# Fitting a helical minibinder to a bacterial MPN domain

How can a small protein cover exposed hydrophobic side chains while accommodating the charges around them? This site on a bacterial MPN domain-containing protein poses that problem, mixing leucine, methionine and aromatic residues with lysine, arginine and glutamate.

Target sequence: MLILKKELFDQIVSQSRKEFPNEACGILAGKDGKVNGERSRTVEKVYAMNNTDASPSTFFMDPKGQLKVMKEIRGLGMEMIGIYHSHVASQAYPSSHDVELAFYPEVSYAIISLEDKKNPVIKSFKIQEGNIKEEEVRTE

Starting 94-residue minibinder: MSKEEREELEKKIYKIAESFAIIVWYQLWNFRKQTDDEKAFREYAEKQVKKIKKRLKKYVKKLVGDDEDKEEFVELAVEKFRKLIKELLKEIFQ

Modelled complex:
Amino acid sequence: MLILKKELFDQIVSQSRKEFPNEACGILAGKDGKVNGERSRTVEKVYAMNNTDASPSTFFMDPKGQLKVMKEIRGLGMEMIGIYHSHVASQAYPSSHDVELAFYPEVSYAIISLEDKKNPVIKSFKIQEGNIKEEEVRTE
Amino acid sequence: MSKEEREELEKKIYKIAESFAIIVWYQLWNFRKQTDDEKAFREYAEKQVKKIKKRLKKYVKKLVGDDEDKEEFVELAVEKFRKLIKELLKEIFQ
Repeated sequence: MLILKKELFDQIVSQSRKEFPNEACGILAGKDGKVNGERSRTVEKVYAMNNTDASPSTFFMDPKGQLKVMKEIRGLGMEMIGIYHSHVASQAYPSSHDVELAFYPEVSYAIISLEDKKNPVIKSFKIQEGNIKEEEVRTE
Repeated sequence: MSKEEREELEKKIYKIAESFAIIVWYQLWNFRKQTDDEKAFREYAEKQVKKIKKRLKKYVKKLVGDDEDKEEFVELAVEKFRKLIKELLKEIFQ
């Protein structure tokens, strides 16, 4: 389960709208925990990243920025718990490109769909060896 | 393929090789945090470098397609990948 406070969700949506019609992307930093005895991961900070594809249908995070952010997250006592990107014309579900570049089986892959710009939808997935499993997202 | 298209493809391949090297680095950095066993770390490192290099080659072949210079682009990616892994791993072995 991924826990994403309203304020952080709003930051991601704001970024995604600003970068529309290109896909937005970034890194979710946070900590492992439990909610009602169930394992959960709470997002504590959102790192907006540059999409070097500059594309409405694909994303590729800037590698140098990614490295810098990964080091910063651990230095703050957190972990990279998620990677997110936006879909501008499709539902919140991983594309074949998203699956092909999903190298972190322990990380939540969050997708924000702006298919309906007025009602953005977020979903989260674990992607392990090409297998996609949706996980619950709570926007408190 | 035009000269400009080729140059743009090469730049993209370099960024892809960089990203794949960071994947290996992050995996090894996480593993190093969990153990002080040097033998286990070296075995894990060899396994992950080989695994991710194979995926890099596959990705680059798919990106380039049936271009006559496909193997040249794959070699370019692998060379950049190896160089970056060597540099990034210095931080972990210190």

Every structure and every effect on binding described here is computed, not measured. Each candidate carries replacements in the binder and is compared with the template, the best design so far.

## The edges of the site

Q: What does R55Y, in binder helix 2, do?

A: It is predicted to be neutral. Tyrosine lies against target Phe103, as arginine does. Binder Gln27 and Ile52 gain contacts with that residue while some packing elsewhere is lost, and the starting design remains the template.

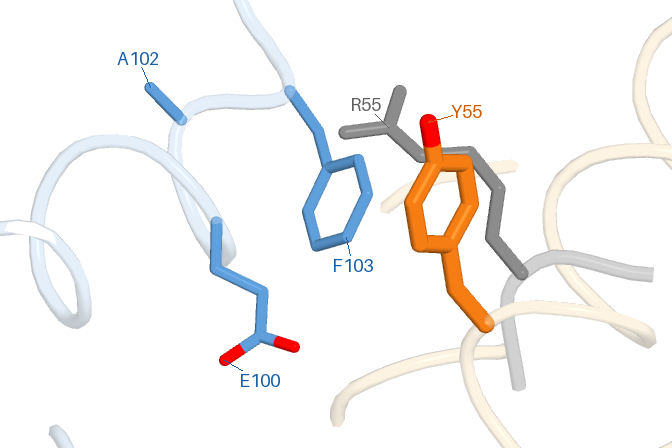
R55Y near target Glu100 and Phe103, with the old side chain gray, the new one orange and target residues blue. Throughout, dashed lines are the polar contacts of just the one model drawn; the discussion ignores those that don't recur across predictions.

Q: How does K33R, in helix 1, fare?

A: Predicted binding is unchanged. Arginine adds packing against target Arg74 but inherits lysine's mixed situation: a salt bridge to target Glu79 and a like charge nearby in Arg74.

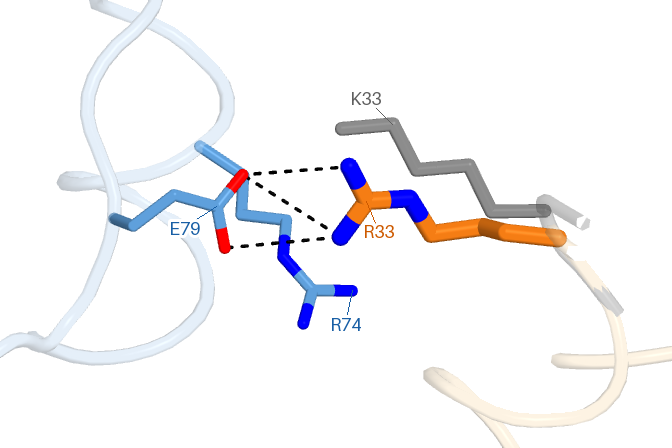
K33R with target Arg74 and Glu79.

Q: What follows from I52V with Y59H, both in helix 2?

A: The pair is predicted to be tolerated. Valine gives up a marginal contact with target Phe103. Histidine only grazes target Leu101, where tyrosine rests against both Leu101 and Glu100, so this packing seems dispensable.

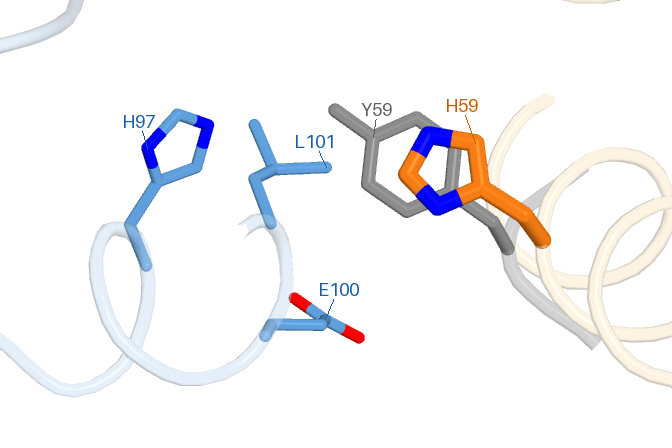
Y59H with target His97, Glu100 and Leu101.

Q: What is the effect of K15L, in helix 1?

A: It is predicted to be beneficial. Lysine's salt bridge to target Asp62 gives way to leucine packing against target Pro63. Covering a nonpolar ring plausibly pays more than an exposed ion pair does. Binder Lys12 and Lys51 also gain salt bridges, to target Asp53 and Glu129. This candidate becomes the template.

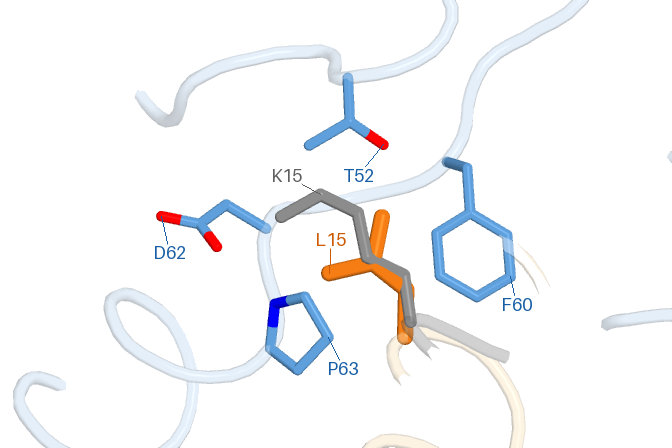
K15L with target Thr52, Phe60, Asp62 and Pro63.

Q: How do E18Q in helix 1 and Y59F in helix 2 compare with that template?

A: Together they leave predicted binding unchanged. Glutamine keeps the contact with target Pro63 but loses the salt bridge to target Lys64. Phenylalanine retains target Leu101 and lets go of Glu100. Neither lost interaction appears essential.

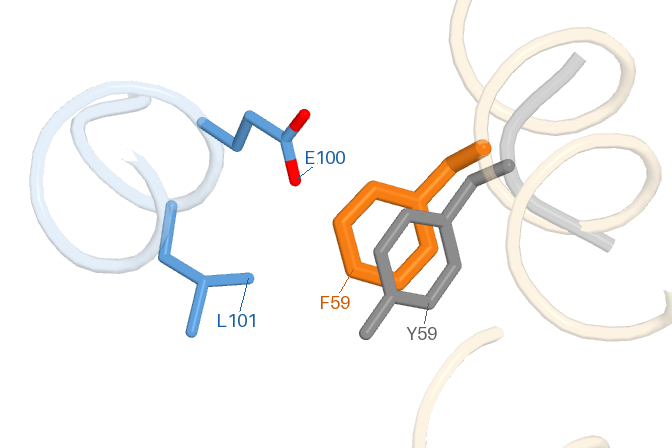
Y59F with target Glu100 and Leu101.

## The central helix and its neighbors

Q: What happens with F20L and W25R, both in helix 1?

A: The combination is predicted to be severely damaging. Leucine still meets target Phe103, but arginine only brushes target Leu67, where tryptophan covers Leu67, Met70 and Lys71. Binder Leu88 and Glu91 also lose their contacts with that target helix. A positive charge beside this largely nonpolar patch and Lys71 is a plausible cause, although the smaller side chain at position 20 may share the blame.

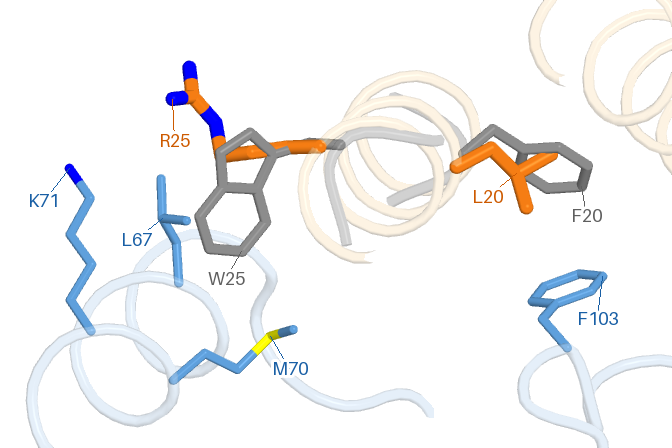
W25R and F20L with target Leu67, Met70, Lys71 and Phe103.

Q: What does K62N change in helix 2?

A: Its predicted effect is neutral. The short, uncharged asparagine gives up lysine's salt bridge and hardly reaches target Glu100. Water competes well for surface charges, which may explain why the bridge is worth so little.

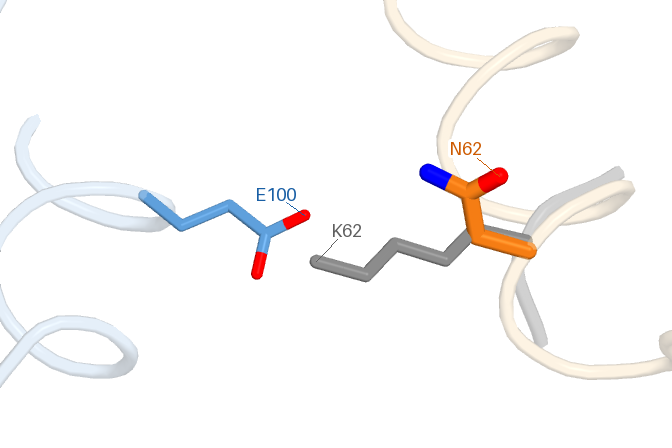
K62N with target Glu100.

Q: How does I23R with W25V fare in helix 1?

A: This pair is predicted to be tolerated. Arginine preserves isoleucine's packing against target Phe103 and Tyr104, adding a hydrogen bond to the Phe103 backbone and a salt bridge to target Glu106. Valine loses tryptophan's contacts and makes no lasting ones. A gain may be offsetting a loss, or both replacements may be mild. Either way, Trp25 is not indispensable in this setting.

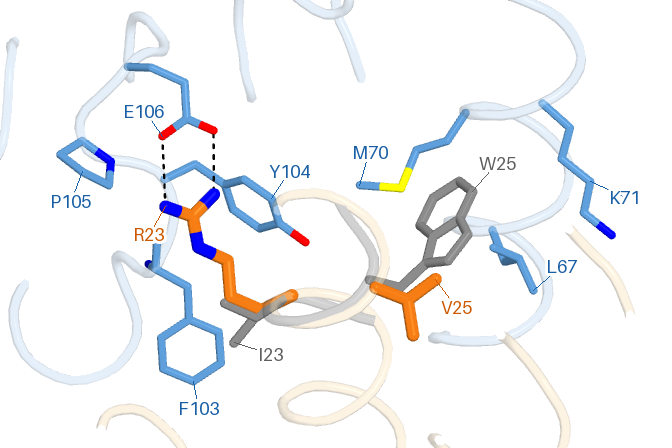
I23R and W25V with target Leu67, Met70, Lys71, Phe103, Tyr104 and Glu106.

Q: What comes of the charge reversal K33D?

A: Predicted binding is unchanged. Aspartate forms a salt bridge with target Arg74, relieving the like-charge encounter, but forfeits lysine's bridge to target Glu79. Exchanging one partner for another seems to come out even.

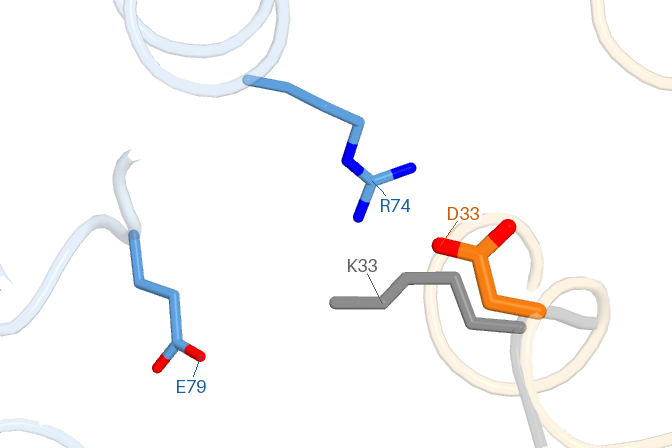
K33D with target Arg74 and Glu79.

Q: What does I22V do in the middle of helix 1?

A: It is predicted to be neutral. Valine, one carbon smaller, keeps target Leu67 and Met70 and touches Gln66 in place of Pro63. Either branched hydrophobic residue apparently serves here.

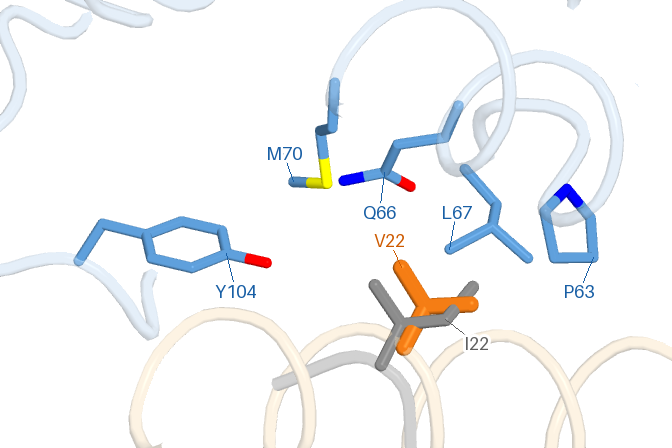
I22V with target Pro63, Gln66, Leu67 and Met70.

Q: What about N30K in helix 1 with E75D in helix 3?

A: The two are predicted to be tolerated. Position 30 exchanges a hydrogen bond to target Arg74 for a salt bridge to target Glu106, one polar link for another. Neither acid at position 75 makes a persistent contact with the target.

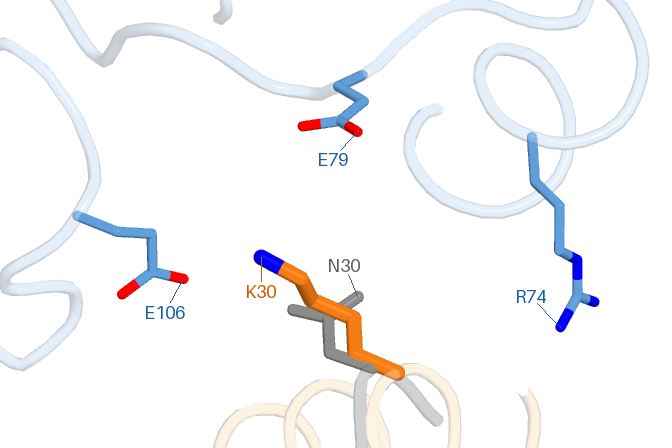
N30K with target Arg74, Glu79 and Glu106.

## Helix 1 and the flanking loops

Q: How do L15Y and W29Y perform together?

A: This candidate is a poorer predicted binder. Tyr15 keeps target Pro63 and also reaches Thr52, while Tyr29 keeps target Arg74 but loses tryptophan's contact with Lys71. The contacts do not clearly explain the decline, and neither replacement is tested alone.

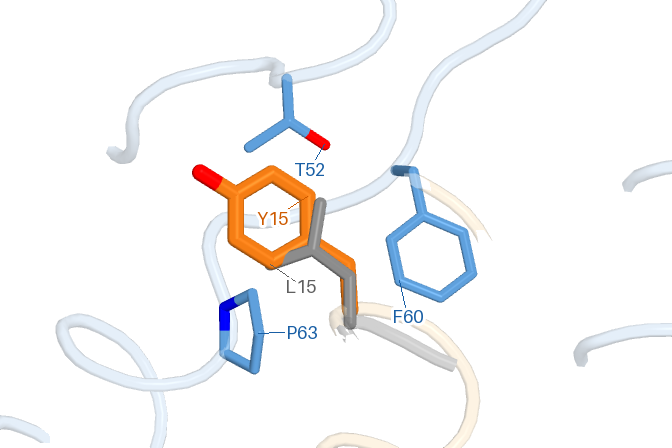
L15Y with target Thr52, Phe60 and Pro63.

Q: What is the result of K33E?

A: It is predicted to be neutral. Like aspartate, glutamate pairs with target Arg74 at the expense of the bridge to Glu79. With an acid and a base both within reach, this position seems to accept either charge.

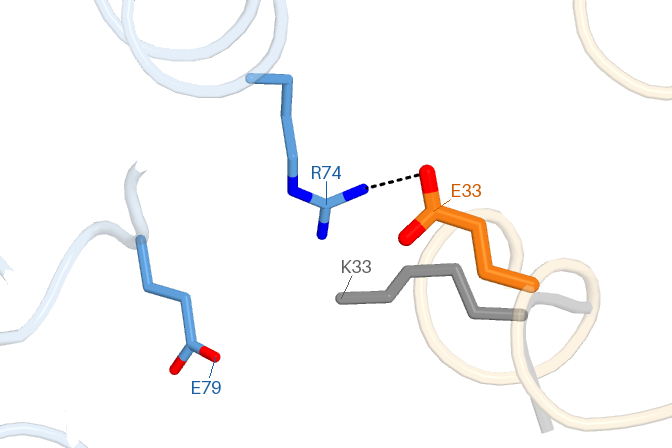
K33E with target Arg74 and Glu79.

Q: How does R55L fare in helix 2?

A: Predicted binding stays level. Leucine does not maintain arginine's contact with target Phe103, but binder Phe20 and Ile23 still cover that ring, perhaps sufficiently.

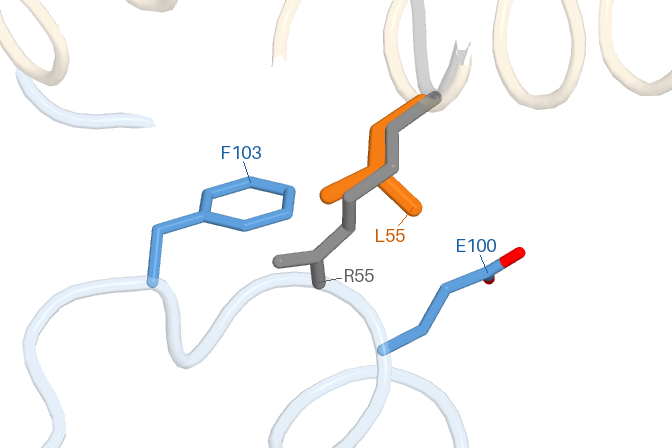
R55L with target Glu100 and Phe103.

Q: And R55N, at the same position?

A: It is predicted to be tolerated. Asparagine also loses steady contact with target Phe103. Since aromatic, aliphatic and polar replacements all behave alike, position 55 probably contributes little.

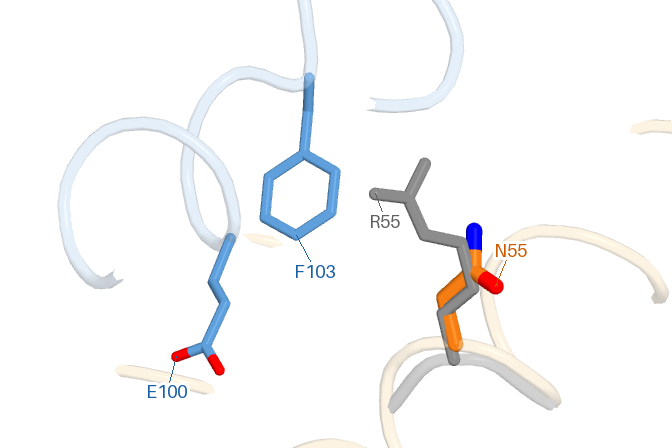
R55N with target Glu100 and Phe103.

Q: What happens when W29E accompanies K33D in helix 1?

A: Predicted binding is improved. Glu29 gives up tryptophan's contact with target Lys71, but still lies along target Arg74 and now forms a salt bridge with it. Asp33 bridges to the same arginine, in place of lysine's link to target Glu79.

Because K33D alone is predicted to be neutral, the gain probably comes from Glu29 or from the two acids together. The bridge from binder Lys51 to target Glu129 disappears, as in several neutral candidates, and binder Leu88 loses target Leu67. Both replacements join Leu15 in the new template.

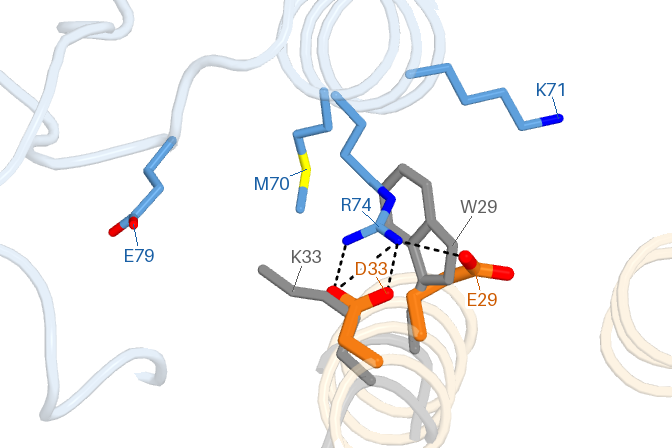
W29E and K33D with target Met70, Lys71, Arg74 and Glu79.

Q: What does Y26I do in helix 1?

A: It is predicted to be strongly deleterious. Tyrosine contacts target Met70, Met80, Tyr104 and Glu106, and hydrogen-bonds to Glu106. Isoleucine, shorter and without a hydroxyl, keeps only Met70 and Tyr104. Binder Ile22 and Trp25 also lose Met70, and Trp25 loses target Arg74, suggesting that tyrosine helps seat the whole helix. New contacts around target Glu100, Leu101 and Phe103 do not compensate, and the template keeps Tyr26.

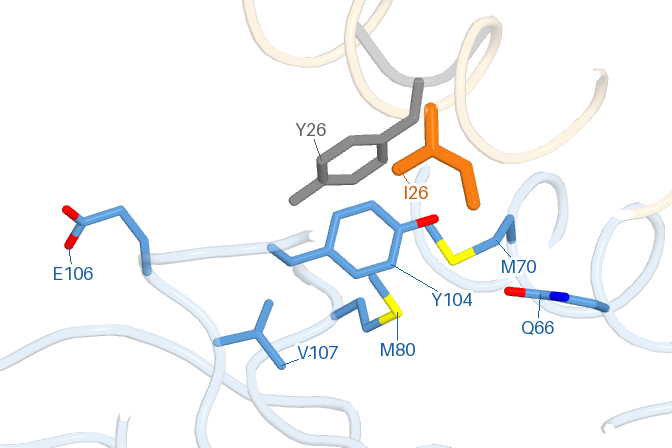
Y26I with target Met70, Met80, Tyr104 and Glu106.

## The whole interface

The best design carries K15L, W29E and K33D. It is a better predicted binder than the starting design, and its interface is modelled with confidence.

Final sequence: MSKEEREELEKKIYLIAESFAIIVWYQLENFRDQTDDEKAFREYAEKQVKKIKKRLKKYVKKLVGDDEDKEEFVELAVEKFRKLIKELLKEIFQ

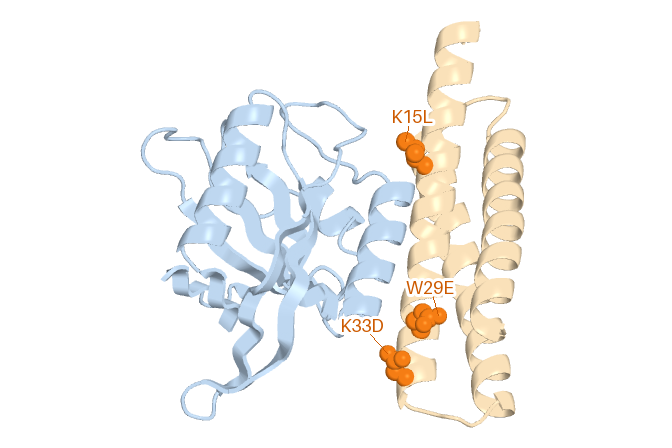
The final complex, with the target pale blue, the binder pale orange and side chains that differ from the start as orange spheres.

For this target, the predictions favor a binder whose first helix carries the interface. The clearest preference is for tyrosine at position 26, spanning target Met70, Met80 and Tyr104 and hydrogen-bonding to Glu106. Leucine at position 15 suits target Pro63, and isoleucine or valine at position 22 suits target Leu67 and Met70. Binder Phe20 and Ile23 cover target Phe103, while Trp25 lies across target Leu67, Met70 and Lys71. Arginine at 23 with valine at 25 is an acceptable alternative. Acids at positions 29 and 33 together complement target Arg74, although an acid at 33 alone brings no predicted gain.

The predictions leave more freedom at binder positions 18, 30, 52, 55, 59 and 62, where the replacements tried make little difference. They argue against isoleucine at position 26, against combining Leu20 with Arg25 and, less strongly, against combining Tyr15 with Tyr29.